User: How does a small protein grip a surface where acidic side chains, arginines and aromatic rings lie side by side? A charge that suits one neighbour may repel the next, and water competes for every polar group. The target is coenzyme PQQ synthesis protein B from Methylorubrum extorquens.

Target sequence: MHVVILGSAAGGGVPQWNCRCSICSLAWAGDSRVRPRTQSSIAVSPDGERWLLLNASPDIRQQIQANPQMHPREGLRHSPIHAVLLTNGDVDHVAGLLTLREGQPFTLYATPGILASVSDNRVFDVMAADVVKRQTIALNETFEPVPGLSVTLFSVPGKVPLWLEDASMEIGAETETTVGTMIEAGGKRLAYIPGCARVTEDLKARIAGADALLFDGTVLEDDDMIRAGVGTKTGWRMGHIQMNGETGSIASLADIEIGRRVFVHINNTNPVLIEDSYERASVEARGWTVAHDGLTLDL

Starting minibinder: TLEEELEEAQRAYEFLDSEVYELRAELDDDDDDDDDDDDDDDDDDIRAEIAVLLRMADRVRPYRQALWDEIKAAKQ

In silico complex, binder last:
């Protein structure tokens, strides 16, 4: 199983276009301590020939150019991207679909709720229905978007959108907006969870024994954005568990067996982005890799 | 040693950060939403305590980084 991290940042990227926090300022200056990062997306393949794209970021064109695995290989027009899976309906996970409108066939997979959010936005009508098939999928039902690659979506704890905070709302509708993905090929298991509010025992039971975990690295401390002076909300309020602390993801995930541990979806205020920082070294000493764009895993 | 001083600074930071986290959880549990403008006197006391702890943490963090930088320099 081949994995490429196309975009390792949270929404906005690093540097964020309008941000002068200490980390973005280093990135704007070209300081080697901070690598620029594009918005969250990964690609997975069982054989290196046909790829599943997980989320289509606004940076998709740049991400394809930067990663030879995604380059056209046959004839005048070709893509190794066989299918696209949306795990999130937010703009930073779907906007890249507008770039993929050039008549290249692929299947777009999403839950009914996420697919409805795309269909309700008329700008996505530029994807011709006879070229890009839209396929609904259900949580906890395994499907094969690429031959030899099995995928199962599952609910993870997450933020409930304000307009869905009705006391009568179904749990299923809430859970369809925040999902993890289990990906299997050749007896190897990859868990992809770019957004997660809390590590539960149910989540741990589902991902235990995975050969790799790509996990929500949005914030190091719950108040990273507040301390940077660029936000008013905690990671918890935005649906993202912090890395550090007794209730953080590092501590909560320490007691299960996982082969590779990688933080993805990293916010531009997260100090782990500074390569020579104590914060970076501390996370790495706990057995975690901090992703960068172009990071590969061979499972 | 520098390593012992770094560990001590890290424990101090972890304590401060844990206290802030628990106090923020009390604000979220106490009848309020995420855009809270609650004028409850207990909430104002909690916010003041958080501010003190954050100022302490802001002094520890650059000290911790300086120790780490010295340790890295000593290993070259």

Advisor: Each side chain has to suit its whole neighbourhood. The binder has 76 residues, forming two helices joined by an aspartate-rich loop, so any residue numbered above that belongs to the target. Every structure and binding outcome here is computed, and none is measured. Each trial is compared with the incumbent, the best design so far. That is initially the starting design, which has no reliable predicted placement on the target.

User: After Tyr21Gln+Asp35Gln, does the binder attach better than before?

Advisor: No, it is predicted to attach less well. The first helix trades an aromatic ring for an amide, and the loop loses a negative charge. Neither design docks convincingly, so contacts cannot explain the decline.

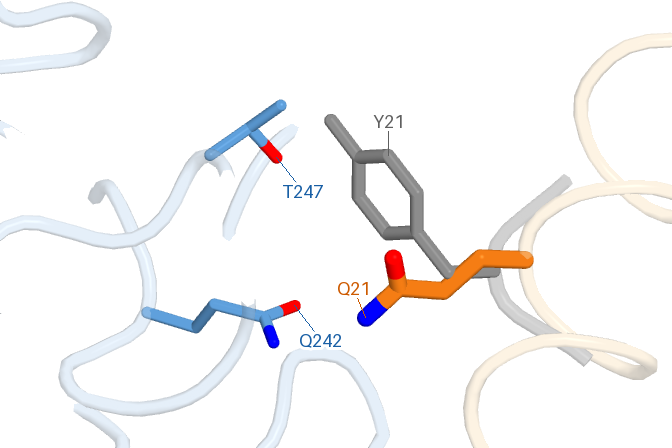
Tyr21Gln, with the old side chain in gray, the new one in orange, and target residues Gln242 and Thr247 in blue. The close-ups each come from a single predicted structure, whose polar contacts are dashed; only those that persist from model to model count as bonds in the text.

User: In which direction does Val20Met+Arg64Leu push binding?

Advisor: Downward, in the prediction. Methionine lengthens a nonpolar side chain on the first helix, while leucine removes a positive charge from the second. The placement remains uncertain, and neither swap can be blamed alone.

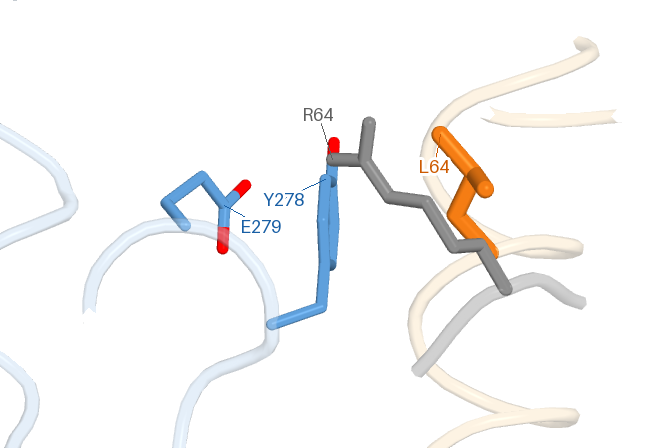
Arg64Leu, shown with target residues Tyr278 and Glu279.

User: Does the Tyr21Lys+Gln65Leu variant gain or lose affinity?

Advisor: It loses predicted affinity. A flexible cation replaces the ring on the first helix, and a hydrocarbon replaces a hydrogen-bonding amide on the second. There is no dependable interface to inspect. Both trials that remove Tyr21 fare worse, although each includes another swap.

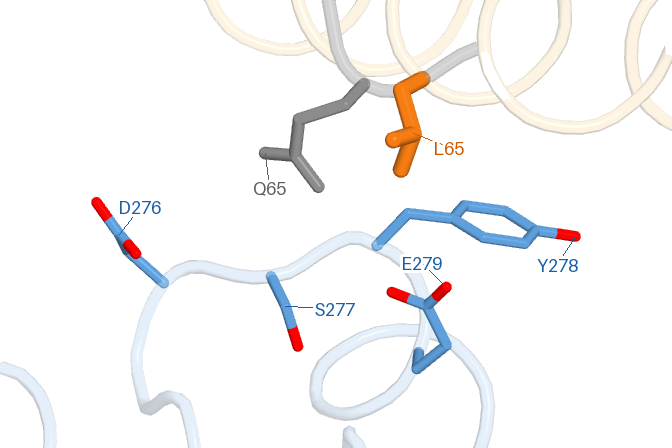
Gln65Leu, shown with target residues Asp276, Ser277, Tyr278 and Glu279.

User: If Arg61Lys+Gln65Glu were the only difference from the incumbent, would binding remain the same?

Advisor: No, it is expected to decrease. On the second helix, lysine keeps the charge at position 61 with fewer hydrogen-bond donors, and glutamate adds a negative charge at 65. The binder still finds no settled position, leaving the cause open.

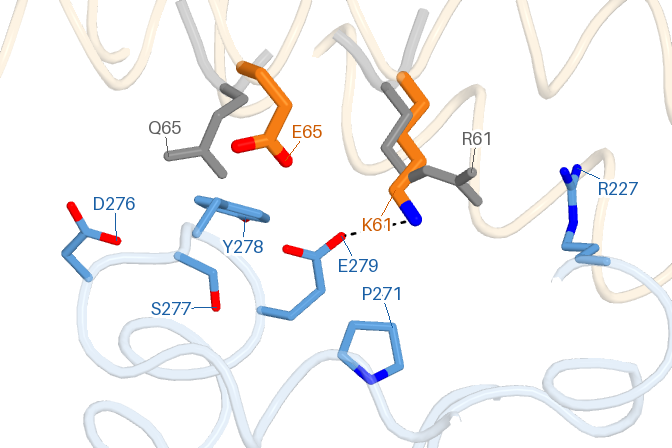
Arg61Lys+Gln65Glu, shown with target residues Arg227, Pro271 and Asp276 through Glu279.

User: For Arg61His+Arg64Glu, what is the direction of any change?

Advisor: Downward: modelled binding deteriorates. The second helix exchanges two arginines for a mostly neutral ring and an acid. Making an acidic binder more negative might hurt near the target's acids, but no trustworthy contacts support that inference.

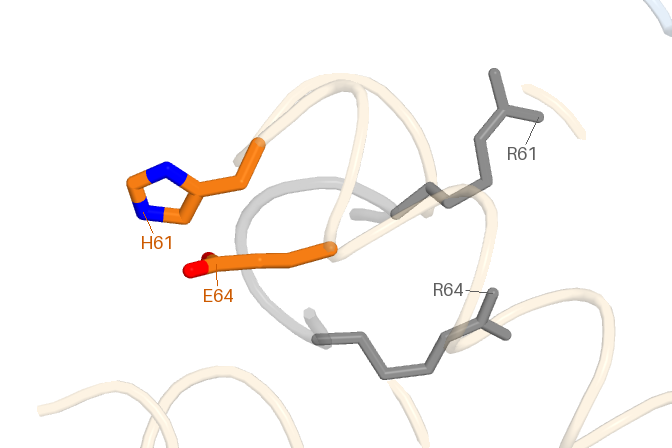
Arg61His+Arg64Glu, with the old binder laid onto the new pose and no target residue close enough to draw.

User: Will Arg24Gln let the binder engage the target more strongly?

Advisor: No, less strongly, according to the prediction. This lone swap on the first helix suggests that arginine's charge or reach is useful there, though the docking is too uncertain to identify a partner. The starting design remains the incumbent.

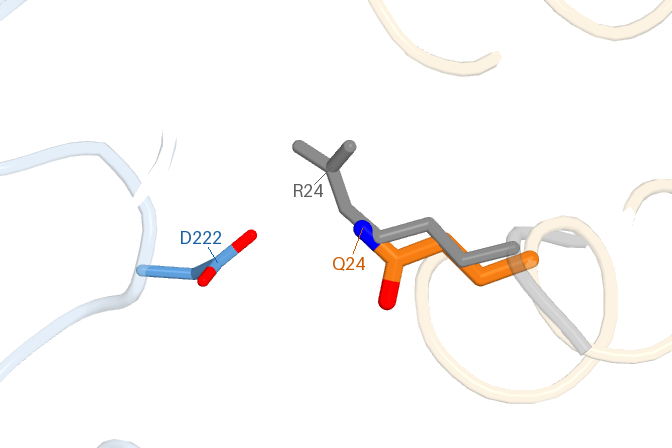
Arg24Gln, shown with target residue Asp222 and the old binder laid onto the new pose.

User: After Ala25Arg+Trp68Phe, does the binder attach better?

Advisor: Yes, it is predicted to attach far better, and it now takes up a well-defined position. On the first helix, Arg25 lies against the target's Trp236, offering a long side chain where alanine has only a methyl group. On the second, Phe68 nestles against the target's Ser277, Tyr278 and Ala281.

Arginine often pairs well with aromatic rings, and phenylalanine may fit where tryptophan is too bulky. Either swap or both could be responsible, and both pass into the new incumbent.

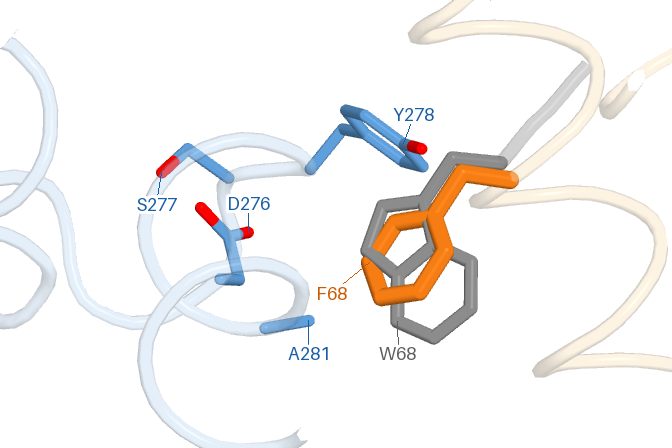
Trp68Phe, shown with target residues Asp276, Ser277, Tyr278 and Ala281.

User: Which way does Tyr21Trp+Asp33Phe push binding?

Advisor: Sharply downward, as modelled. The incumbent's Tyr21 rests against the target's Asp222 and Gln242. Tryptophan keeps the first contact and trades packing for a hydrogen bond at the second. Loop position 33 has no lasting partner before or after. Elsewhere, the binder's Arg61 comes close to the target's Arg227. That repulsion or the larger ring may contribute to the loss, which comes despite the new hydrogen bond.

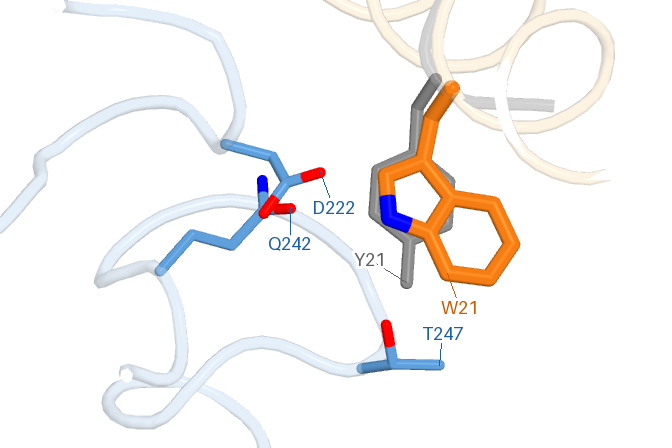
Tyr21Trp, shown with target residues Asp222, Gln242 and Thr247.

User: Tell me whether Asp28Leu+Asp33Val gains or loses affinity.

Advisor: It loses a great deal of predicted affinity. Asp28, on the first helix, forms a salt bridge with the target's Arg237. Leucine touches both Trp236 and Arg237 but cannot pair with a charge, and loop position 33 again holds on to nothing.

The target's Arg227 also switches its salt bridge from the binder's Asp17 to Asp58, and has Arg61 nearby. The added packing may not repay these disturbed charge pairs, though the loop swap could matter too.

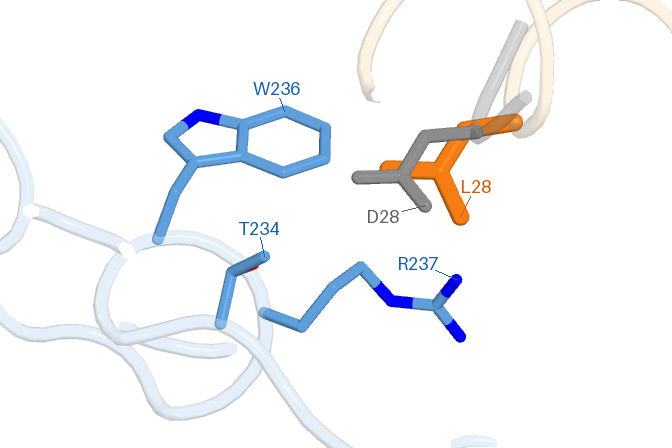
Asp28Leu, shown with target residues Thr234, Trp236 and Arg237.

User: With Gln10Asp+Glu19Arg as the only difference, would binding stay the same?

Advisor: No, it is predicted to increase. Both swaps lie on the first helix. Asp10 touches and hydrogen-bonds to the target's Tyr278, as glutamine does, while position 19 has no consistent contact in either form. The binder's Glu14 even ends up near the target's like-charged Glu221. The contacts do not explain this gain, but both swaps join the incumbent.

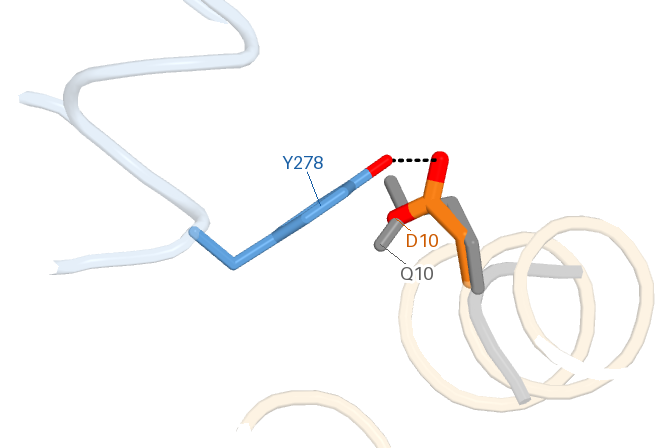
Gln10Asp, shown with target residue Tyr278.

User: For Asp28Asn+Gln65Pro, which way does binding move, if at all?

Advisor: Downward: computed binding deteriorates greatly. In this incumbent, Asp28 only grazes the target's Trp236 and Arg237, and asparagine does likewise. Gln65, however, hydrogen-bonds to the target's backbone at Asp276 and Tyr278 and leans on Ser277. Proline merely rests against Tyr278.

The binder shifts, losing the Asp17 salt bridge to the target's Arg227 and Arg24's packing against Asp223. New contacts, including a salt bridge from Glu14 to the target's Arg286, do not rescue it. Proline cannot donate hydrogen bonds and tends to distort helices, making it the likelier culprit, though the trial does not isolate it.

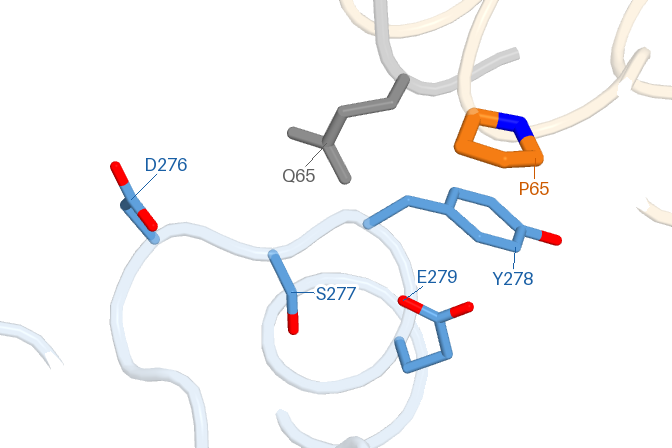
Gln65Pro, shown with target residues Asp276, Ser277, Tyr278 and Glu279.

User: Will Asp28Glu+Gln65Asn let the binder engage more strongly?

Advisor: No, it is expected to engage less strongly. The longer Glu28 hydrogen-bonds to the target's Thr234 and lies against Arg237, and the binder's Lys72 gains a salt bridge and a backbone hydrogen bond with Asp276. Asn65, however, bonds to the target's Glu279 instead of the backbone at Asp276 and Tyr278. Being one carbon shorter than glutamine, it may lack the reach for those bonds, though the swap at 28 could share the blame.

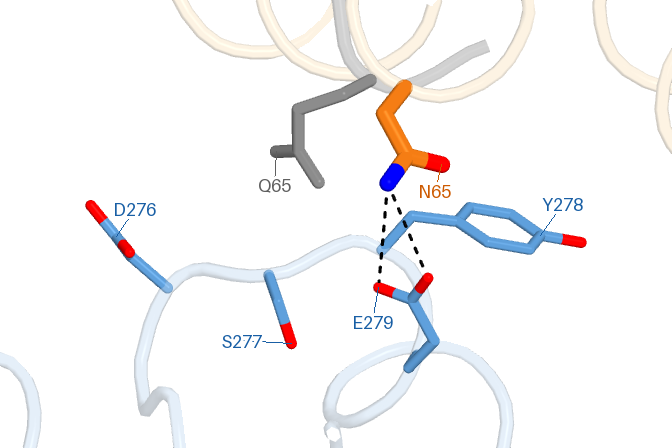
Gln65Asn, shown with target residues Asp276, Ser277, Tyr278 and Glu279.

User: After Asp17Arg, does the binder attach better than before?

Advisor: Yes, it attaches better in the prediction. On the first helix, Asp17 forms a salt bridge with the target's Arg227 but sits beside two acids, Glu221 and Asp223. Arginine reverses the balance, bridging to both acids while facing one like charge. Arg227 loses a hydrogen bond from the binder's Tyr13 and gains a salt bridge with Asp58.

This single swap earns the credit, probably because it matches the locally dominant charge, and it is carried forward.

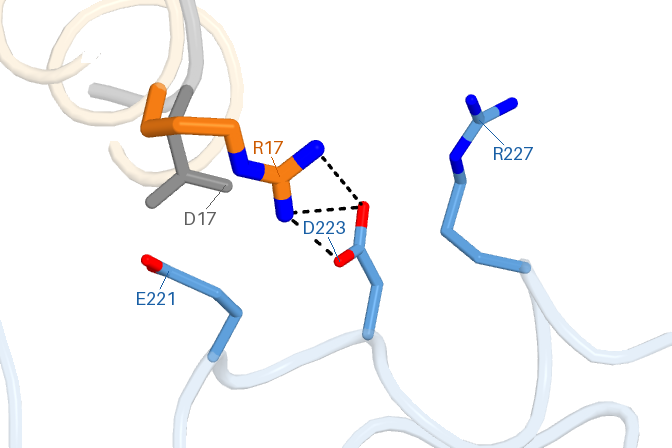
Asp17Arg, shown with target residues Glu221, Asp223 and Arg227.

User: In which direction does Arg64Gln push binding?

Advisor: Downward, as computed. Arg64 lies along the target's Tyr278 and forms a salt bridge with Glu279. Glutamine keeps the ring contact but gives up the bridge. Nearby, the binder's Arg61 gains packing against Glu279, and Phe68 loses touch with Ser277. The missing charge pair is a plausible cause, consistent with the poorer trials containing leucine or glutamate here. The incumbent keeps Arg64.

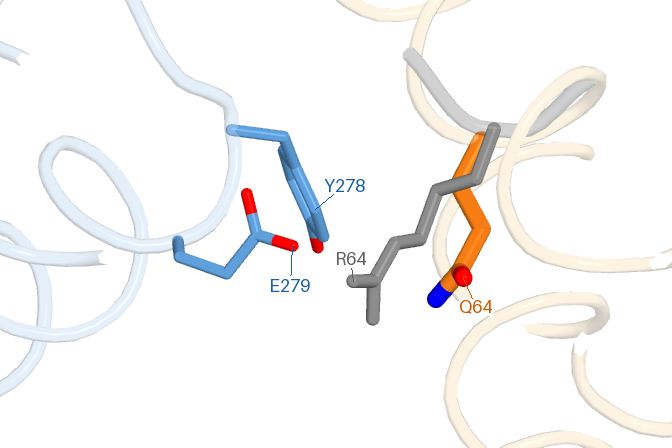
Arg64Gln, shown with target residues Tyr278 and Glu279.

User: Which design comes out best overall?

Advisor: The one carrying Gln10Asp+Asp17Arg+Glu19Arg+Ala25Arg+Trp68Phe. It is predicted to bind far better than the start, with a confidently modelled interface.

Final sequence: TLEEELEEADRAYEFLRSRVYELRRELDDDDDDDDDDDDDDDDDDIRAEIAVLLRMADRVRPYRQALFDEIKAAKQ

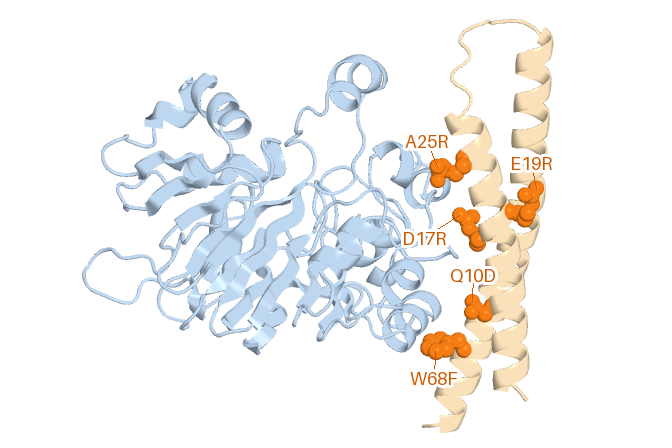
The whole final complex, with the target in pale blue, the binder in pale orange, and side chains that differ from the start as orange spheres.

User: What does this target want from a binder?

Advisor: The predictions favor two helices with locally matched charges. On the first, Arg17 pairs with the target's Glu221 and Asp223, and Arg24 also pairs with Asp223. Tyr21 covers Asp222 and Gln242, Arg25 meets Trp236, and a small acid at 28 sits by Thr234 and Arg237.

The target's Tyr278 gathers contacts from both helices, through Leu6, Asp10, Arg64, Gln65 and Phe68. The favored design offers a phenyl ring at 68, an amide long enough to reach the target's backbone at 65, and arginines at 61 and 64 for Glu279. Leu54 and Asp58 supply packing and an opposite charge for the target's Arg227.

The single swaps argue most clearly against an acid at 17 and against trading arginine for glutamine at 24 or 64. The paired swaps suggest, less firmly, avoiding replacements for Tyr21, Asp28, Arg61 or Gln65, especially a helix-breaking proline, and avoiding hydrophobic residues at loop position 33.